The target is a protein from Gemmatimonadota that contains an NADH:ubiquinone oxidoreductase intermediate-associated protein 30 domain. Its site consists largely of loops, with a short helical stretch and a few strand residues. Our binder is an 82-residue minibinder. All structures and outcomes here are computed predictions, not measurements.

Target sequence: MPLLLDDFTEASEVIAARWSVFSDRVMGGVSTANATLGWVDGQYALRLTGNVSLEHNGGFVQVARALNNGAGRPFDASGYDGIGLRLWGAGGPYFLHLRTEDCRAPWQYYSAPLPVDGAWEELVVPWHECEPVSLREPLDPSRLIRLGIVAAKRAFSANVAVARVTCIP

Starting binder: MKKFTLEEFKILLKFLRAGSPKKLTKEELEKGSELYDIYDRGNIKVEVELTKEEFAEFLKEFPNTDGLSIEIKGDNVTIRIQ

Co-folded model of the target and the binder:
Amino acid sequence: MPLLLDDFTEASEVIAARWSVFSDRVMGGVSTANATLGWVDGQYALRLTGNVSLEHNGGFVQVARALNNGAGRPFDASGYDGIGLRLWGAGGPYFLHLRTEDCRAPWQYYSAPLPVDGAWEELVVPWHECEPVSLREPLDPSRLIRLGIVAAKRAFSANVAVARVTCIP
Amino acid sequence: MKKFTLEEFKILLKFLRAGSPKKLTKEELEKGSELYDIYDRGNIKVEVELTKEEFAEFLKEFPNTDGLSIEIKGDNVTIRIQ
């Protein structure tokens, strides 16, 4: 049975409390990011827009949610094989970022590409496709703390939307 | 809200802005990782209180204030990381 993490049908205040939009600005970068809930090509979704700039050691915009609970306990997804996304987007590239308790710095995460083509797609990202960045530990799906949809690696106008996030058996 | 010392606040801010371990000394990495765990894992707001004189010196070291909130009341300056 797939586990629903979000389909964006809850009240907008709940979604806004769960998901954060941010960019490289905390790192001194100049990228801009905005996130809205609304209709995107026929589906209600969380839409990330912005301008990705590589200047000033920057280069990302993202929307992300915590997976750990209010007591700080990690989310245990070890009963599943990966993340499912209903995704639409233009431009790119885009990435799924996962963070676990092994991620001890902002530059440490696990990353998998998210291809887009201007149409709604169902994407499945198995754990093994998530490559570690700046850490040696393999991804441990029992210790997840954050999930993000990230525009990065090139300067471009980000425009990506997610209508559903699941854990896939 | 967690009040950091000025030294802790500067180390955390430098850690957040580094983008890689190579831009930090060994000491900054060790202390920065400790402070980052408190900040990130605890999902807390972090602040420091400065005098106006300390704030002027802070701005010489950190002229880019992106990601910071700055509140001035008389001679007291409070800086927060969002």
């Amino acid at each position: 049975m797939p586990l629903l993490l979000d389909d964006f049908t809850e009240a907008s205040e709940v979604i806004a409390a769960r998901w954060s939009v941010f960019s490289d600005r905390v790192m001194g970068g100049v990228s801009t990011a905005n996130a809205t809930l609304g209709w995107v090509d026929g589906q209600y979704a969380l839409r990330l827009t912005g301008n990705v700039s590589l200047e000033h050691n920057g280069g990302f915009v993202q929307v992300a949610r915590a997976l750990n609970n209010g007591a700080g306990r990690p989310f245990d997804a070890s009963g599943y094989d990966g993340i499912g996304l209903r995704l639409w987007g233009a431009g790119g590239p885009y990435f799924l970022h996962l963070r676990t308790e092994d991620c001890r710095a902002p530059w440490q995460y696990y990353s998998a590409p998210l291809p887009v083509d201007g149409a709604w797609e169902e994407l499945v990202v198995p754990w093994h496709e998530c490559e570690p960045v700046s850490l040696r530990e393999p991804l441990d799906p029992s210790r997840l703390i954050r999930l993000g949809i990230v525009a990065a690696k090139r300067a471009f106008s980000a425009n990506v939307a997610v209508a559903r996030v699941t854990c896939i058996p | 809200m967690k009040k950091f010392t000025l030294e802790e606040f500067k180390i955390l801010l430098k850690f957040l802005r580094a983008g890689s371990p190579k831009k930090l000394t060994k000491e900054e990495l060790e202390k920065g990782s400790e402070l980052y765990d408190i900040y990130d894992r605890g999902n807390i707001k972090v602040e420091v209180e400065l005098t106006k004189e300390e704030f002027a010196e802070f701005l010489k070291e950190f002229p880019n204030t992106d990601g910071l909130s700055i509140e001035i009341k008389g001679d007291n300056v409070t800086i927060r990381i969002q």

Each variant is compared with the baseline, the best design so far, and every substitution is in the binder.

Is predicted binding gained or reduced with p.Phe15Asp and p.Tyr36Leu? Greatly reduced. Phe15, in helix 1, packs against target Ala105, Pro106 and Trp107. Tyr36, in helix 2, lies against target Arg104 through Pro106 and hydrogen-bonds to Arg99. The variant has no reliable pose, plausibly because this largely nonpolar patch loses two rings and meets a charge.

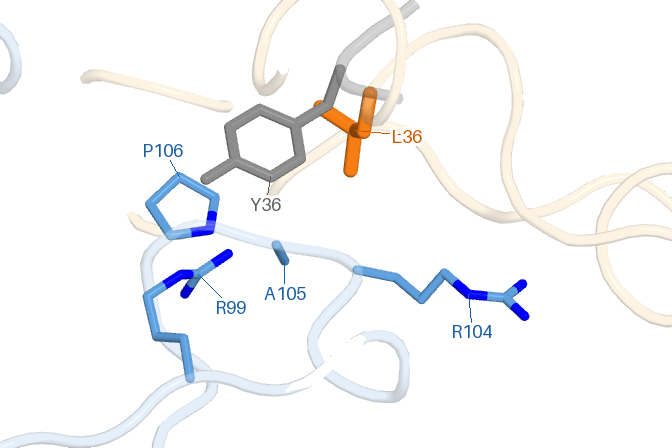
p.Tyr36Leu overlaid on the earlier pose, old side chain gray and new orange, with target Arg99 and Arg104 through Pro106 in blue. Dashes in these pictures mark polar contacts in a single prediction; the description keeps to bonds found in a majority of the models.

Would the binder be expected to bind better or worse after p.Arg17Lys and p.Gly19Val? Worse. Arg17, in helix 1, hydrogen-bonds to the target's Val26 backbone and rests on Met27, while loop residue Gly19 grazes Met27 and Trp107. Lysine offers fewer hydrogen bonds and valine restricts the backbone, but without a dependable pose neither can be singled out.

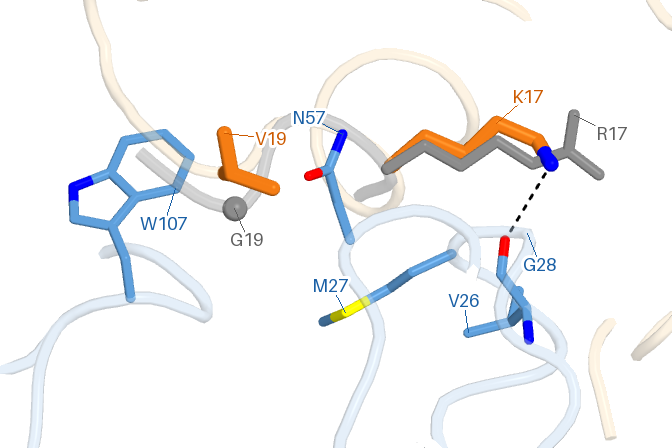
p.Arg17Lys and p.Gly19Val near target Val26, Met27 and Trp107.

Could you say whether p.Ser20Ile with p.Lys23Val is predicted to favor binding? No, it is unfavorable. These loop residues only brush the target, Ser20 at Trp107 and Lys23 at Asn57. The variant's placement is uncertain, and such faint contacts do not explain why.

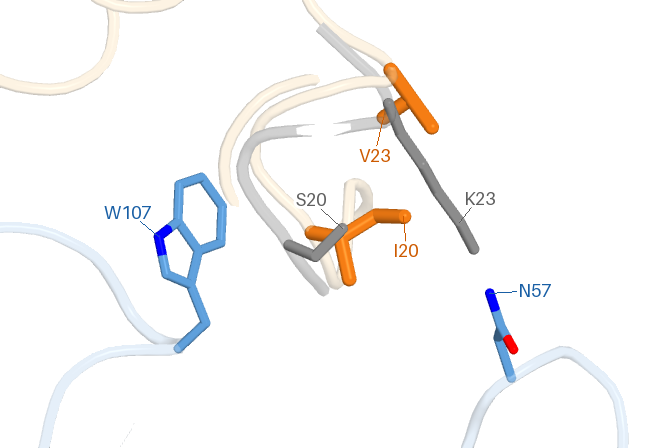
p.Ser20Ile and p.Lys23Val near target Asn57 and Trp107.

Can you tell me whether p.Leu16Ala with p.Arg41Asn improves or worsens modelled binding? It worsens it sharply. Leu16, in helix 1, skims target Val26, Met27 and Pro106. Arg41, in helix 2, hydrogen-bonds to the target's Glu101 backbone, despite the like-charged Arg104 nearby. No convincing pose remains; the shorter asparagine may fail to reach Glu101, though alanine may contribute too.

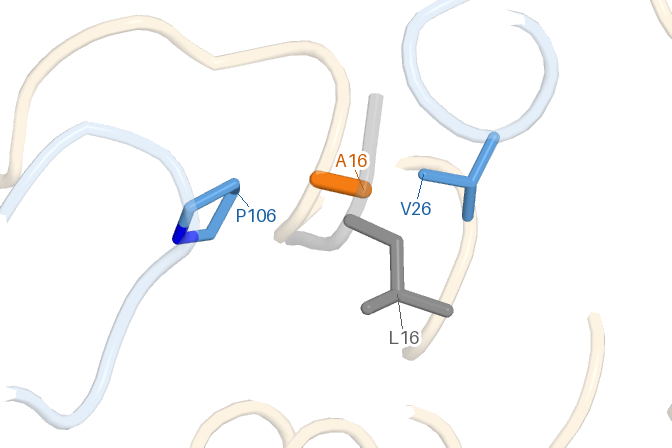
p.Leu16Ala beside target Val26 and Pro106.

Do p.Leu16Tyr and p.Leu29Asp strengthen or weaken the predicted complex? They weaken it. Position 16 grows bulkier, and helix 2 trades Leu29, which covers target Trp107, for a carboxylate. Burying that charge would probably be costly, but the variant docks too uncertainly to show it.

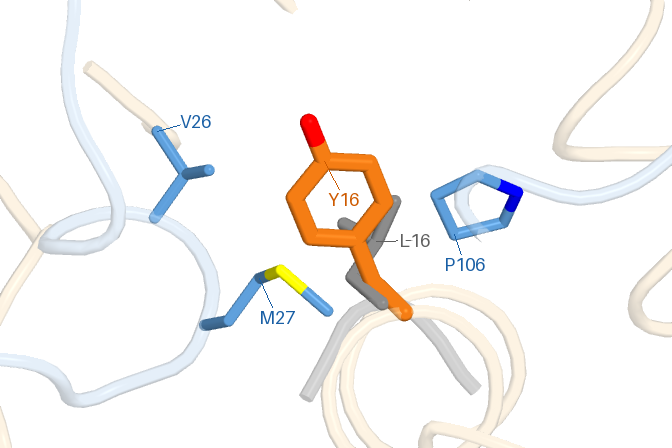
p.Leu16Tyr beside target Val26, Met27 and Pro106.

Put plainly, do p.Phe15Trp and p.Arg17Trp help or harm computed binding? They harm it. No trustworthy pose emerges. A larger ring at 15 may crowd target Ala105 through Trp107, while position 17 gives up the arginine that bonds to Val26.

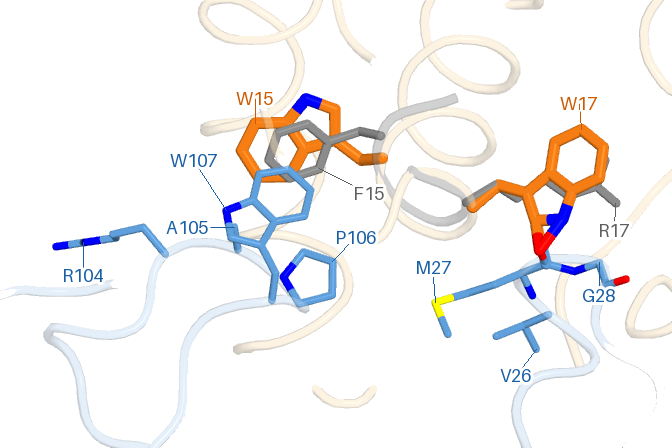
p.Phe15Trp and p.Arg17Trp near target Val26 through Gly28 and Arg104 through Trp107.

Is predicted binding gained or reduced with p.Asp37Asn and p.Asp66Tyr? Gained. Asp37, in helix 2, barely reaches target Arg104, and Asn37 keeps no steady contact. Loop residue Asp66 only skirts target Arg25, Val26 and Gly29, whereas Tyr66 packs against Gly28 and Val30. Binder Asn64 also settles on Gly28, and Arg41 no longer sits close to target Arg104. The added packing may explain the gain, though neither substitution is tested alone. Both enter the baseline.

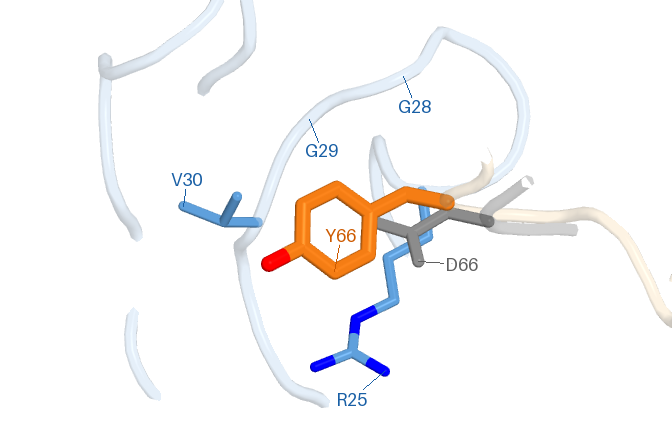
p.Asp66Tyr near target Arg25, Gly28, Gly29 and Val30.

Should we expect better or worse binding after p.Pro21Leu? Much worse. Both proline and leucine contact target Trp107 from this loop position, so the contacts leave the drop unexplained. Proline's rigid ring may hold the loop in shape.

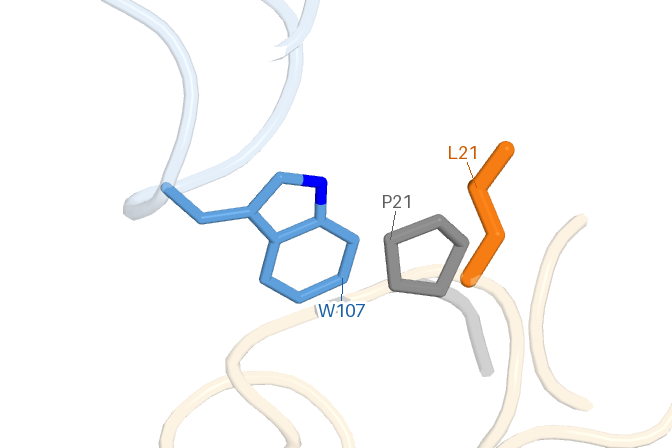
p.Pro21Leu beside target Trp107.

Is p.Tyr36Trp a favorable change for predicted binding? It is about neutral. Tryptophan keeps the packing on target Arg104 through Pro106 but loses tyrosine's hydrogen bond to Arg99, suggesting that the bond is dispensable or offset by the broader ring. The baseline keeps Tyr36.

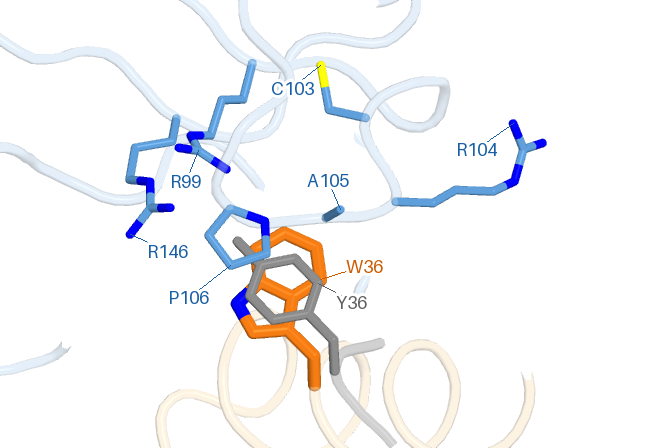
p.Tyr36Trp near target Arg99 and Arg104 through Pro106.

Does p.Tyr36Trp together with p.Tyr66Asn improve or worsen modelled binding? It improves it. Trp36 makes the same trade as before. Asn66 gives up target Val30 but stays against Gly28 and hydrogen-bonds to its backbone, while binder Gly67 loses a backbone bond to target Arg25. Since Trp36 alone is neutral, the gain probably comes from Asn66, whose small amide suits the exposed backbone of a glycine. Both are carried forward.

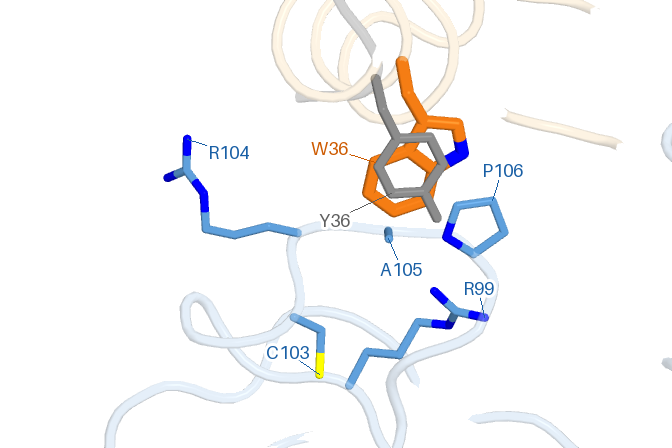
p.Tyr36Trp near target Arg99 and Cys103 through Pro106.

Are p.Arg17Pro and p.Ala18Val predicted to strengthen or weaken the complex? They weaken it severely. In this baseline, Arg17 rests on target Met27 and Ala18 on Trp107. The variant finds no reliable pose, perhaps because proline and branched valine both suit helix 1 poorly.

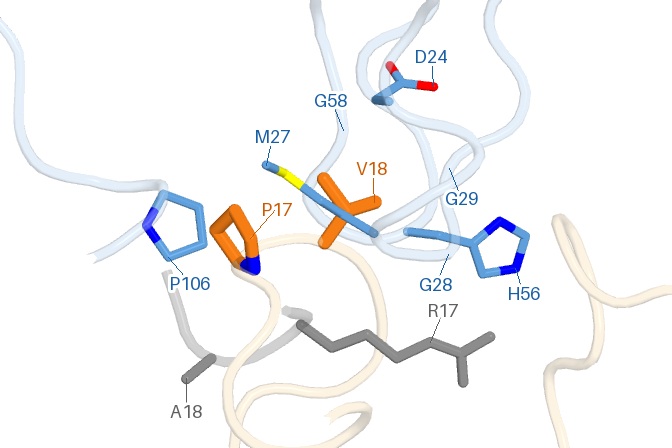
p.Arg17Pro and p.Ala18Val overlaid on the earlier pose, near target Met27, Gly28 and Pro106.

Do p.Leu16Ala and p.Gly19Val help or harm computed binding? They harm it. Ala16 keeps leucine's faint contacts, and position 19 moves from grazing target Trp107 to packing on Asn57. Binder Tyr39 and Ile81 reach target Val26, but Trp36 loses its contact with target Arg104, and binder Arg41 again nears that positive charge. The binder may be shifting into a poorer fit despite its new contacts.

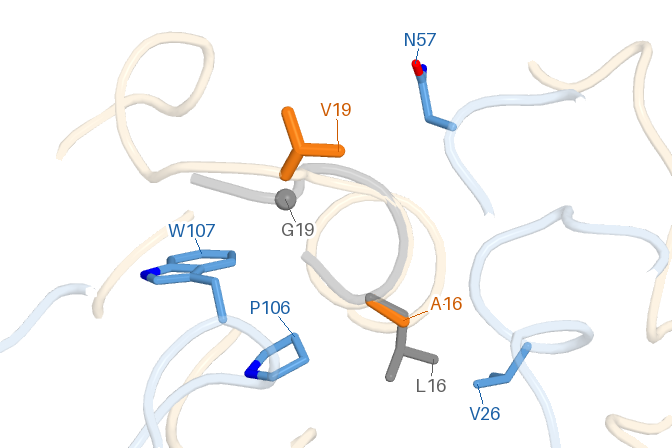
p.Leu16Ala and p.Gly19Val near target Val26, Asn57, Pro106 and Trp107.

Is predicted binding gained or reduced with p.Trp36Lys and p.Asp40Glu? Heavily reduced. Trp36 covers target Arg104 through Pro106, and Asp40, also in helix 2, forms a salt bridge with target Arg146. The variant cannot be placed reliably. Lysine puts a positive charge near the target's arginines, and the longer glutamate may misalign the bridge; either could matter.

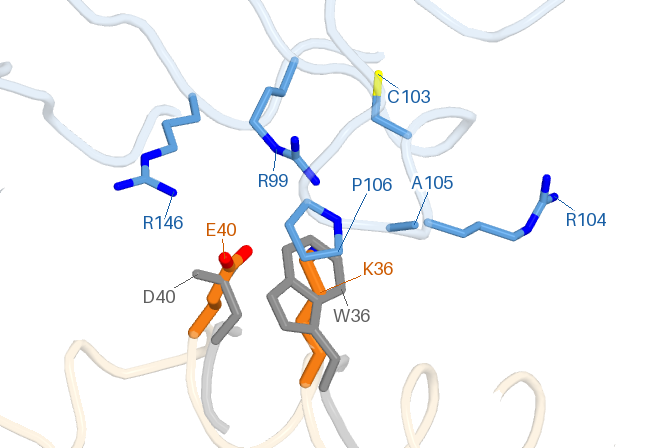
p.Trp36Lys and p.Asp40Glu near target Arg99, Arg104 through Pro106, and Arg146.

Would modelled binding be better or worse after p.Phe15Trp and p.Leu24Ala? Far worse. Trp15 keeps phenylalanine's partners, but loop residue 24 loses its hold on target Trp107, and binder Ser33 loses a hydrogen bond to the target's Arg104 backbone. Uncovering Trp107 is a plausible cause, though crowding by Trp15 remains possible.

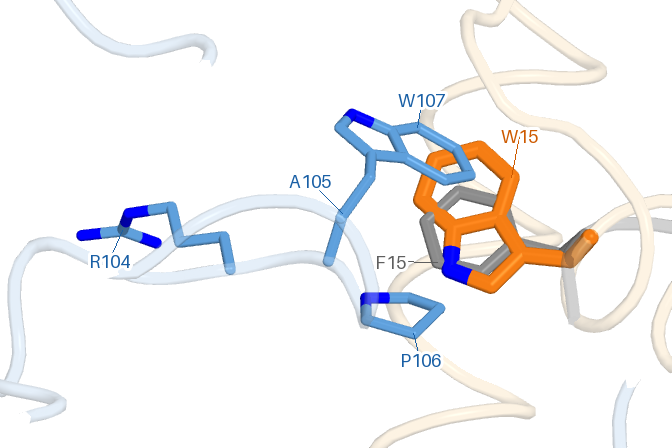
p.Phe15Trp beside target Arg104 through Trp107.

Could you say whether p.Leu16Met with p.Gln82Met is predicted to favor binding? It is roughly neutral. Met16 packs on target Val26, which leucine only skims, while the binder's last residue loses its slight touch there. Binder Arg41 regains its bond to the target's Glu101 backbone. These changes seem small or offsetting, and the baseline stands.

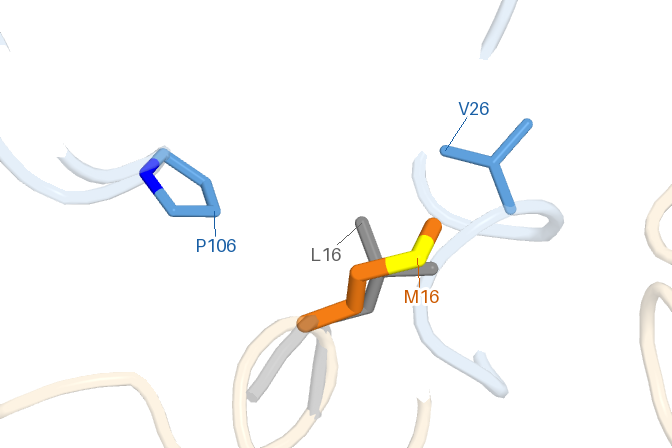
p.Leu16Met beside target Val26 and Pro106.

Can you tell me whether p.Phe15Ala improves or worsens computed binding? It worsens it greatly. Where phenylalanine covers target Ala105 through Trp107, alanine scarcely reaches Pro106 and Trp107. Binder Asn37 and Arg41 gain hydrogen bonds to the backbone of target Arg104 and Glu101, respectively, but these apparently cannot replace the ring's packing.

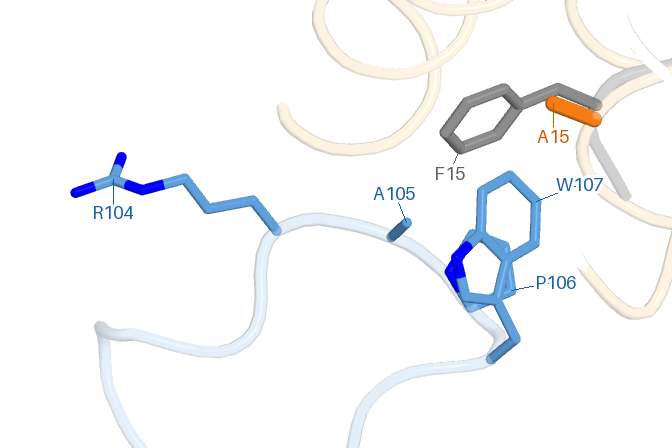
p.Phe15Ala beside target Arg104 through Trp107.

Does p.Asn37Ile strengthen or weaken the predicted complex? It strengthens it. Asn37 has no steady partner, whereas isoleucine packs against target Arg104, presumably along the nonpolar part of its side chain. Binder Arg41 bonds to the target's Glu101 backbone, though close to Arg104 again, and Asn66 adds a bond to the target's Gly29 backbone. Ile37 is kept.

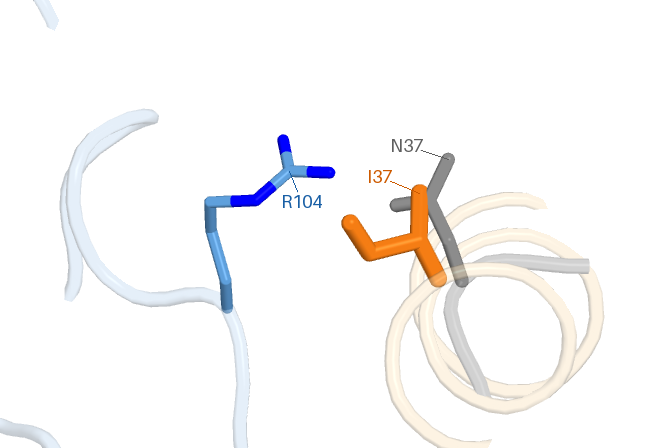
p.Asn37Ile beside target Arg104.

This variant is the best overall, carrying p.Tyr36Trp, p.Asp37Ile and p.Asp66Asn relative to the start. Its interface is confidently modelled, and it is predicted to bind far better than the starting design.

Final binder: MKKFTLEEFKILLKFLRAGSPKKLTKEELEKGSELWIIYDRGNIKVEVELTKEEFAEFLKEFPNTNGLSIEIKGDNVTIRIQ

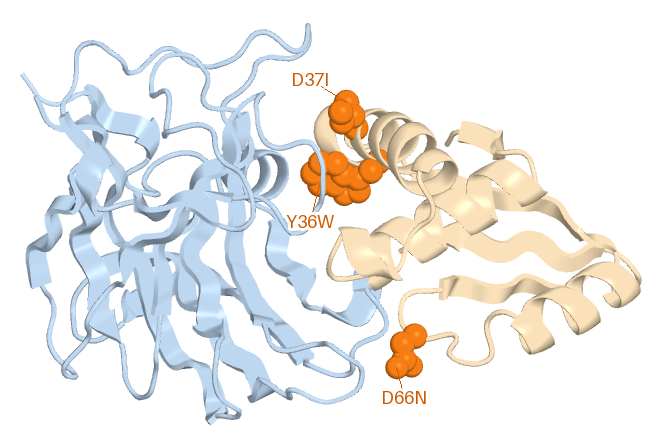
The final complex, target pale blue and binder pale orange, with side chains that differ from the start as orange spheres.

So what does this target want? The predictions favor a nonpolar cradle around its Ala105, Pro106 and Trp107, formed by binder Phe15, Ala18, Pro21, Leu24 and Leu29. Single substitutions give the clearest support to the ring at 15 and the proline at 21. Alongside them, the predictions favor tyrosine or tryptophan at 36 and a nonpolar side chain such as isoleucine at 37, both against target Arg104.

Polar contacts flank this core: binder Asp40 pairs with target Arg146, Ser33 bonds to the target backbone at Arg104, and Arg41 does so at Glu101 and Cys103. Across the site, binder Arg17 rests on target Met27, Asn64 and Asn66 bond to the glycine backbone around Gly28, and Gly67 bonds to the Arg25 backbone once more. A small amide appears to suit position 66.

The predictions argue against shrinking Phe15 or replacing Pro21 with leucine. Less directly, because these changes come in pairs, they discourage charges at 15, 29 or 36, tryptophan at 15, a shortened side chain at 24 or 41, proline at 17 and valine at 19.